Mutating a minibinder against a clostridial PC4 domain protein

A tryptophan on a strand, accompanied by arginines, lysines and the chain's N-terminal residues, marks the binding site on this target, a transcriptional coactivator p15 (PC4) C-terminal domain-containing protein from Clostridia. All structures and binding effects here are computed, so experiments might tell a different story.

Target sequence: MVVKNGEITKTFGVISEGKWNKEVNLISWNGRKEQIDIRGWNDTHTECAKGVVLSLEEAKALRDILNGMEL

Starting 82-residue minibinder: QLHLTMKDLNKSPKFNAFLDKMDGTGLMPEILNFVSDVLEEAEKVGISKLEKVAKIIAKKYVKSGVSEKDLDELINIMVEAA

Predicted complex (target, then binder):
């Protein structure tokens, strides 16, 4: 999907690379307050896949869950 | 009003409240692309056809995961702003 009204304001990291690069970013949609966003991007950040948005509290909870997993 | 722009919509309290509701869903790119597609097409065919155009385009975005109820609400907001 072509991105028309979104800005990546900070990149935290890349989870995996491929046709989509799965990234964790801070994004402002339509000039609104930044949110933590997990989704796939093309190399030029002009197109994105479906994603998940996290509050700071949700990201902290996800961190704790992942740290407790046997991976 | 012969034209409706994103700038006009950003002044609408109902539009801003709708976006507030959608902030946590992860669907903001779909919502914003729907609005952009509708505005672009209404510019081509005339603002009087805004609702008709929006309902046609909405079928694409229901398949993308935006609920029909949310798209109907958004269409009504856009029609009111025009």
């Amino acid at each position: 999907m072509v991105v028309k009204n979104g800005e990546i304001t900070k990149t935290f990291g890349v989870i995996s690379e491929g046709k989509w690069n799965k990234e964790v970013n801070l994004i402002s949609w339509n000039g609104r307050k930044e949110q933590i966003d997990i989704r796939g991007w093309n190399d030029t950040h002009t197109e994105c896949a479906k994603g998940v948005v996290l509050s700071l509290e949700e990201a902290k909870a996800l961190r704790d869950i992942l740290n407790g997993m046997e991976l | 009003q012969l034209h409706l722009t994103m700038k006009d919509l950003n002044k609408s309290p109902k539009f801003n409240a709708f976006l507030d509701k959608m902030d946590g869903t992860g669907l903001m790119p779909e919502i914003l692309n729907f609005v952009s597609d509708v505005l672009e097409e209404a510019e081509k065919v005339g603002i009087s056809k805004l609702e008709k155009v929006a309902k046609i385009i909405a079928k694409k975005y229901v398949k993308s995961g935006v609920s029909e109820k949310d798209l109907d609400e958004l269409i009504n907001i856009m029609v009111e702003a025009a």

The binder's third helix sets M28, P29 and L32 against that tryptophan, W29. From its second helix, D20 and D23 form salt bridges with target R32, while the backbone of G26, in the connecting loop, hydrogen-bonds to target R39. Each design mutates the best so far, the incumbent, and is compared with it.

1. D23E+P29E is computed to be unfavorable. Binder E29 gains a salt bridge with target R39 but gives up proline's packing against R39 and C48. Backbone hydrogen bonds from binder positions 23 and 26 also disappear, which may outweigh the new charge pair.

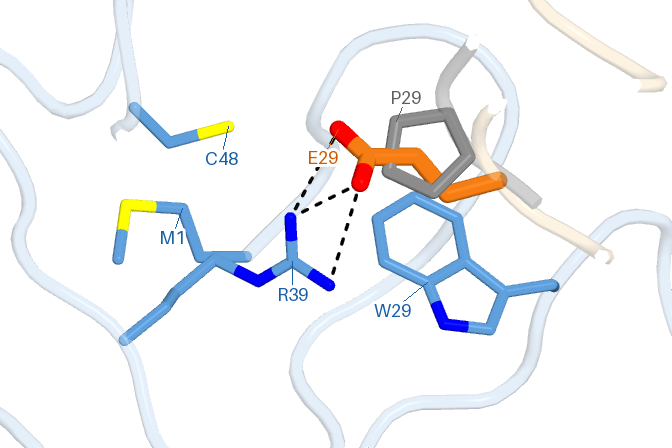
P29E, with the old side chain gray, the new one orange, and target M1, W29, R39 and C48 blue. In every panel, a dashed line is a polar contact in that particular model; the text follows the consensus of the predictions, so the two can differ.

2. E30L+S64Q reduces predicted binding. Binder L30 still touches target M1, and Q64 keeps the backbone bond to target K50, so these contacts leave the decline unexplained.

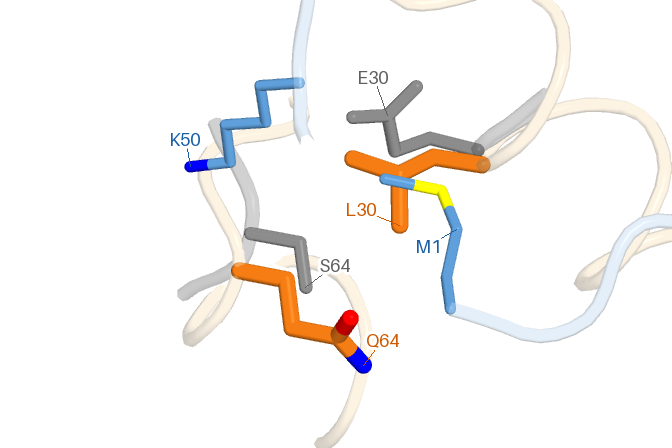
E30L+S64Q with target M1 and K50.

3. D23E is predicted to be beneficial and becomes the incumbent. The longer acid keeps its salt bridge with target R32 and its backbone bond to Q35, and now also rests against Q35. Binder N16 gains a hydrogen bond to R32. This implicates P29E in the first design's decline.

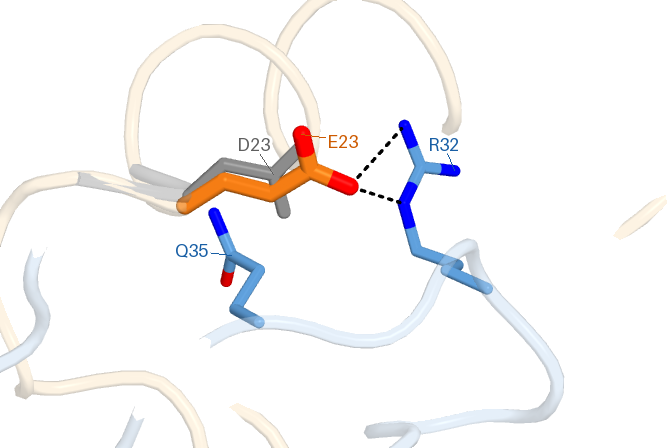
D23E with target R32 and Q35.

4. For G26S+D70A, the predicted effect is negative. The serine reaches target V52 and V53 but loses the bond to R39, and binder P29 stops packing against R39 and C48. Binder position 70 makes no lasting contact, so a disturbed loop is the likelier cause.

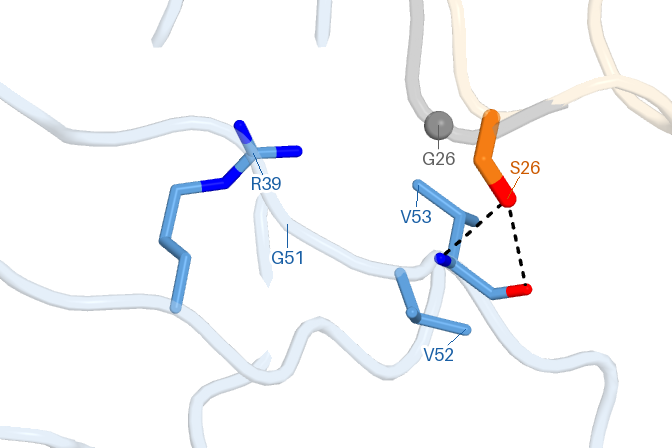
G26S with target R39, G51, V52 and V53.

5. K7E+S36H leaves predicted binding essentially unchanged, and the incumbent stays. Binder H36 settles against target K4 while binder D37 loses its salt bridge to that lysine, possibly an even trade. Neither residue at position 7 engages the target steadily.

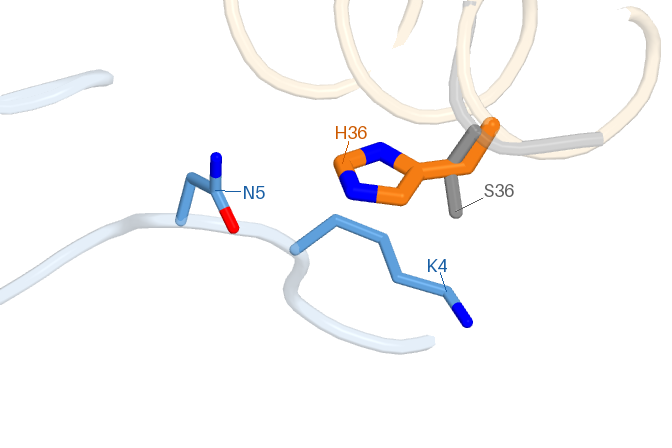
S36H with target K4 and N5.

6. D20N is predicted to bind more weakly. The salt bridge to target R32 becomes a hydrogen bond with no other contact changing, which suggests that the charge itself matters here.

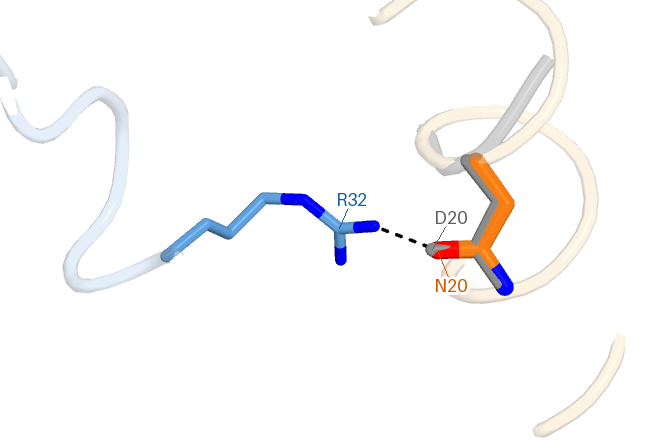
D20N with target R32.

7. M28I+L32M is predicted to be strongly deleterious. Binder I28 still meets target W29, but M32 does not, and binder G26 and P29 both let go of target R39. Either mutation could have spoiled the fit, although both remain hydrophobic.

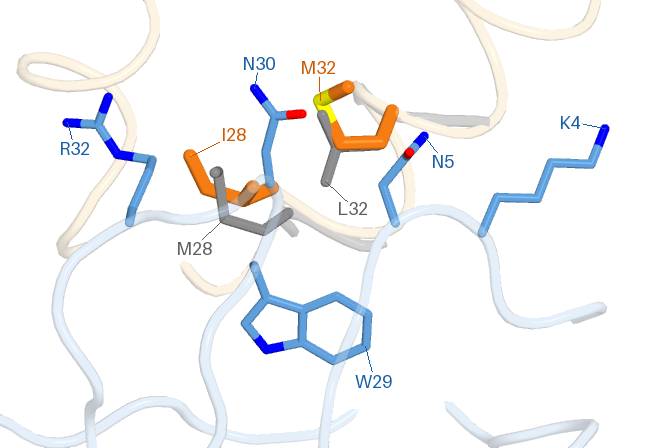
M28I+L32M with target N5, W29, N30 and R32.

8. G24H+S36H is computed to be favorable, and both mutations are carried forward. This time binder H36 hydrogen-bonds to target N5 besides lying against K4, and binder L19 reaches target N30, although the D37 salt bridge is again lost. H24 only grazes the target, so any contribution may come through the loop's shape.

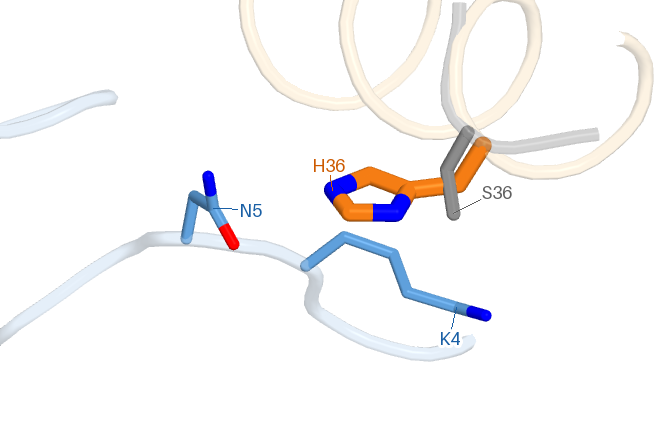
S36H beside target K4 and N5.

9. With L32I, predicted binding is reduced. Isoleucine keeps target N5 and N30 but loses K4 and W29, and binder H36 no longer bonds to N5. Branching close to the backbone probably keeps the side chain from spanning this patch.

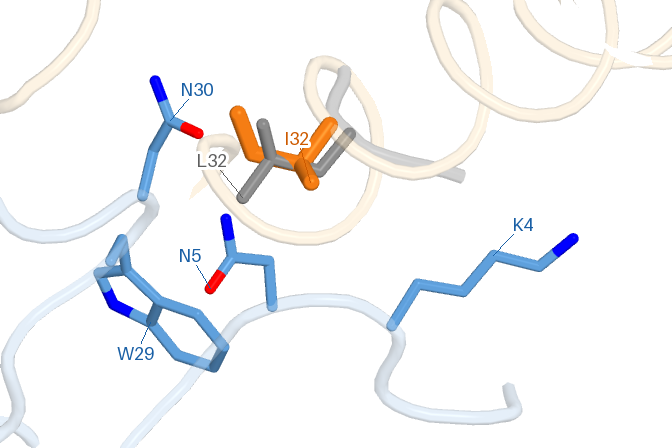
L32I with target K4, N5, W29 and N30.

10. M28R+N33F has a large negative predicted effect. In the incumbent, M28 lies against target W29 and N33 hydrogen-bonds to the backbone of target V2. The mutant cannot be placed reliably, so its contacts are unknown.

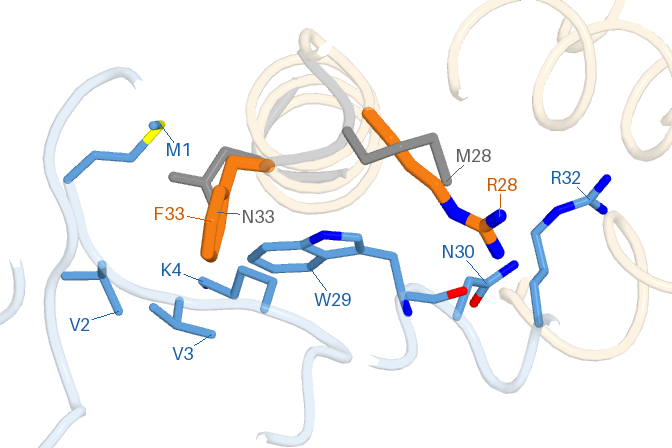
M28R+N33F laid onto the earlier design's pose, with target M1, V2, W29 and R32.

11. E30F+K63R is computed to be unfavorable. The phenylalanine keeps target M1 and adds K50, while binder position 63 still only brushes K50. Binder N33 loses its bond to the target V2 backbone, perhaps costing more than the added packing returns.

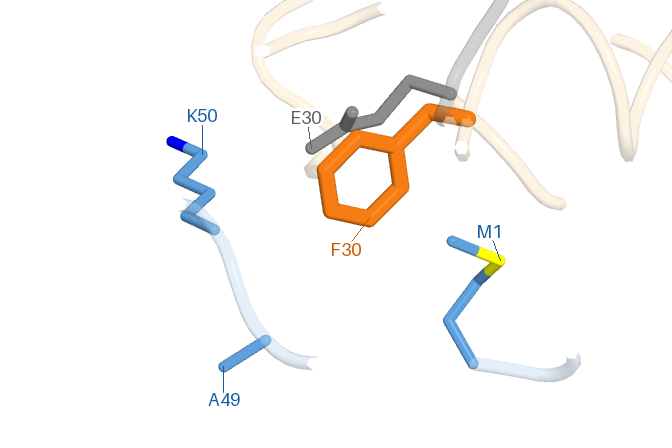
E30F with target M1, A49 and K50.

12. M28R alone is predicted to bind far more weakly, again with no dependable binding geometry. This mutation could therefore account for the decline in design 10. A plausible reason is that it replaces a nonpolar partner of target W29 with a positive charge near target R32.

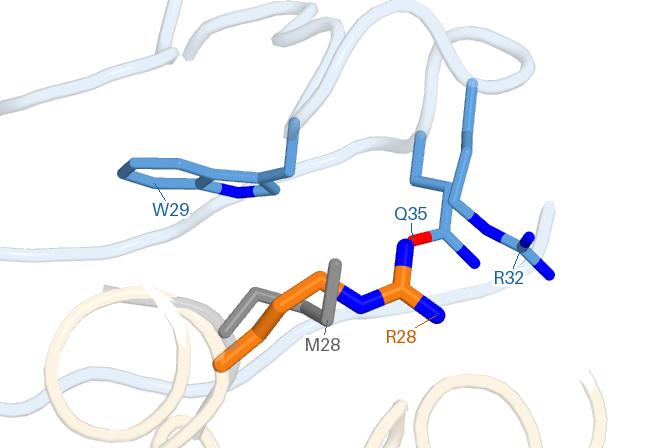
M28R with target W29, R32 and Q35.

13. P29V sharply reduces predicted binding. Valine keeps target M1, W29 and C48 and adds V3, but leaves R39, which also loses its bond from binder G26. Proline's compact, rigid ring may be what seats this end of the helix.

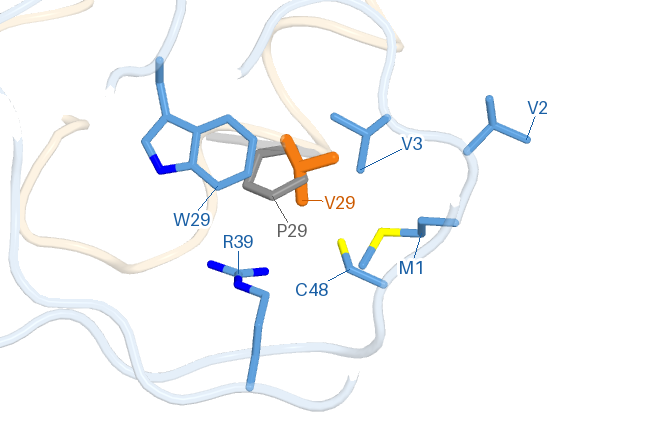
P29V with target M1, V3, W29, R39 and C48.

14. E23Q+L32F is predicted to bind more tightly and becomes the incumbent. Binder Q23 trades the salt bridge with target R32 for a hydrogen bond and keeps its backbone bond to Q35. F32 meets target K4, N5, W29 and N30, just as leucine does. Its broader ring may fill that patch better, but neither mutation is tested alone.

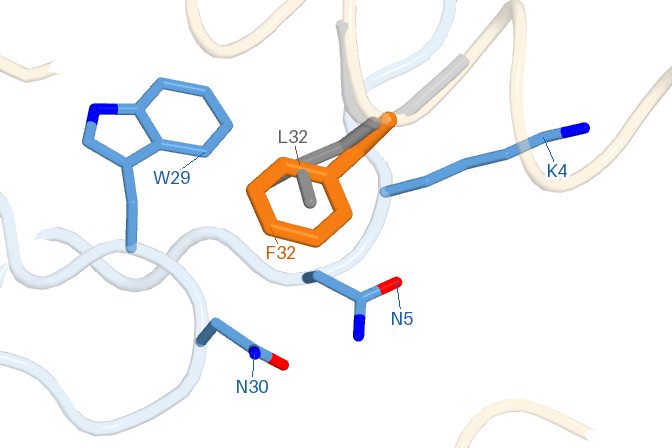
L32F with target K4, N5, W29 and N30.

15. The predicted effect of N10Q+Q23L is negative. Binder Q10 retains the hydrogen bond to target N30, while L23 replaces its bonds to target R32 and Q35 with packing against both and W29. Despite gains elsewhere, the result suggests that position 23 prefers a polar residue, though N10Q may contribute.

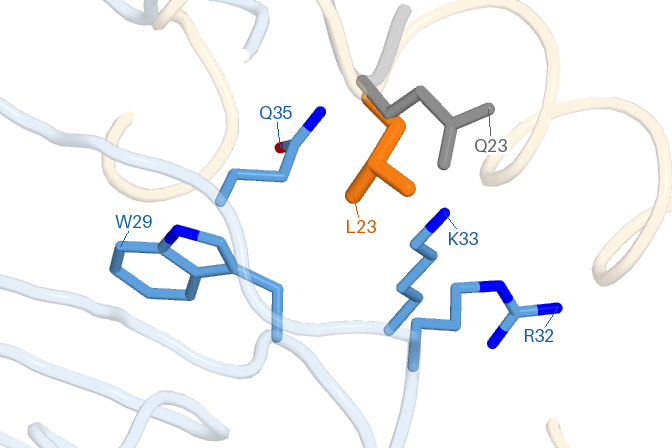
Q23L with target W29, R32, K33 and Q35.

16. N10T+P29Y is computed to be highly unfavorable. Threonine touches target N30 without the hydrogen bond, and tyrosine, like valine, gains target V3 but loses R39. Binder E30 and N33 also leave target M1, as might happen if the bulky ring displaces the helix.

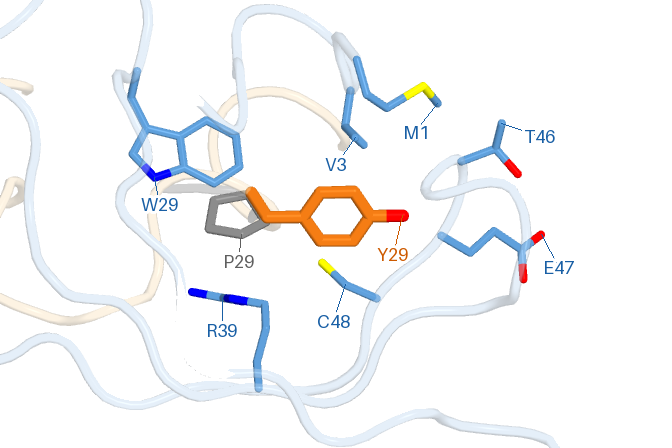
P29Y with target M1, V3, W29, R39 and C48.

17. P29L+E30A is predicted to be severely deleterious. Target R39 again loses both its packing with binder position 29 and its bond from G26, while the short A30 scarcely reaches target M1. The resemblance to P29V points toward the missing proline, without clearing E30A.

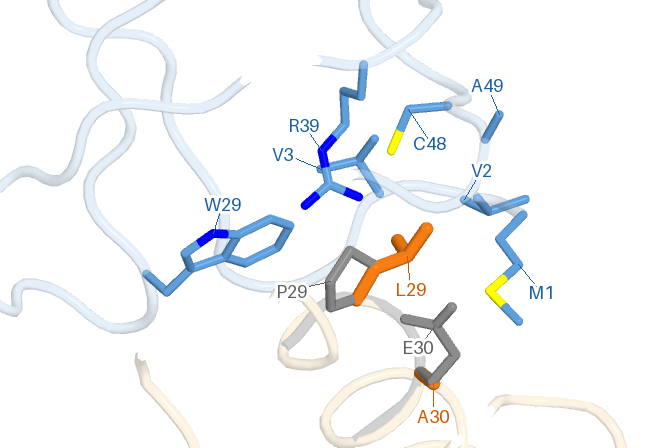
P29L+E30A with target M1, V3, W29, R39 and C48.

18. H36D greatly reduces predicted binding. An acid might seem a natural partner for target K4, yet aspartate forms no salt bridge and forfeits histidine's packing there and its bond to target N5. Binder F32 also loses K4. Reach and shape appear to count for more than charge here.

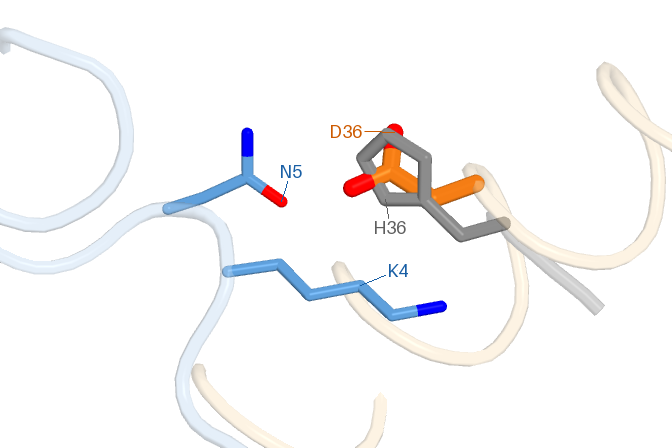
H36D with target K4 and N5.

The overall best is design 14, which carries D23Q+G24H+L32F+S36H relative to the start and is predicted to bind much more tightly. Its interface is modelled with confidence and includes a salt bridge from binder E40 to target K4.

Final sequence: QLHLTMKDLNKSPKFNAFLDKMQHTGLMPEIFNFVHDVLEEAEKVGISKLEKVAKIIAKKYVKSGVSEKDLDELINIMVEAA

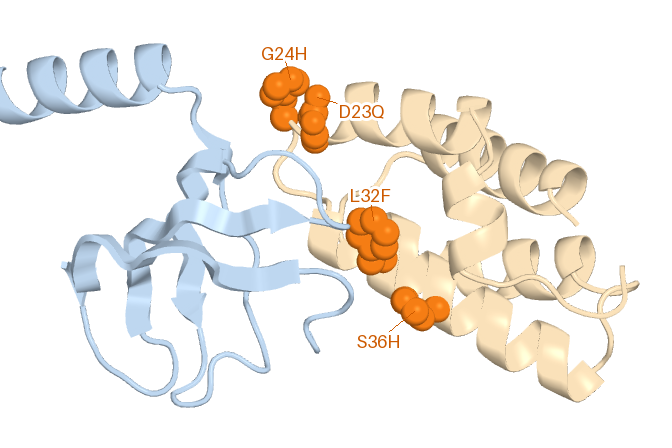
The final complex, with the target pale blue, the binder pale orange, and side chains that differ from the start as orange spheres.

The predictions favor a closely fitted nonpolar cluster against target W29: methionine at binder position 28, proline at 29, and leucine or, in the best design, phenylalanine at 32. They also favor keeping binder G26, whose backbone holds target R39 alongside the proline.

Around that core, the favored binder has an acid at 20 for target R32, a long polar side chain at 23 for target R32 and Q35, and asparagine at 33 for the target V2 backbone. Histidine at 36, adopted together with histidine at 24, suits target K4 and N5. The predictions argue against replacing the proline, and against arginine at 28, isoleucine at 32 or aspartate at 36. In these models, an added contact offers little when it costs the existing fit against target W29 or R39.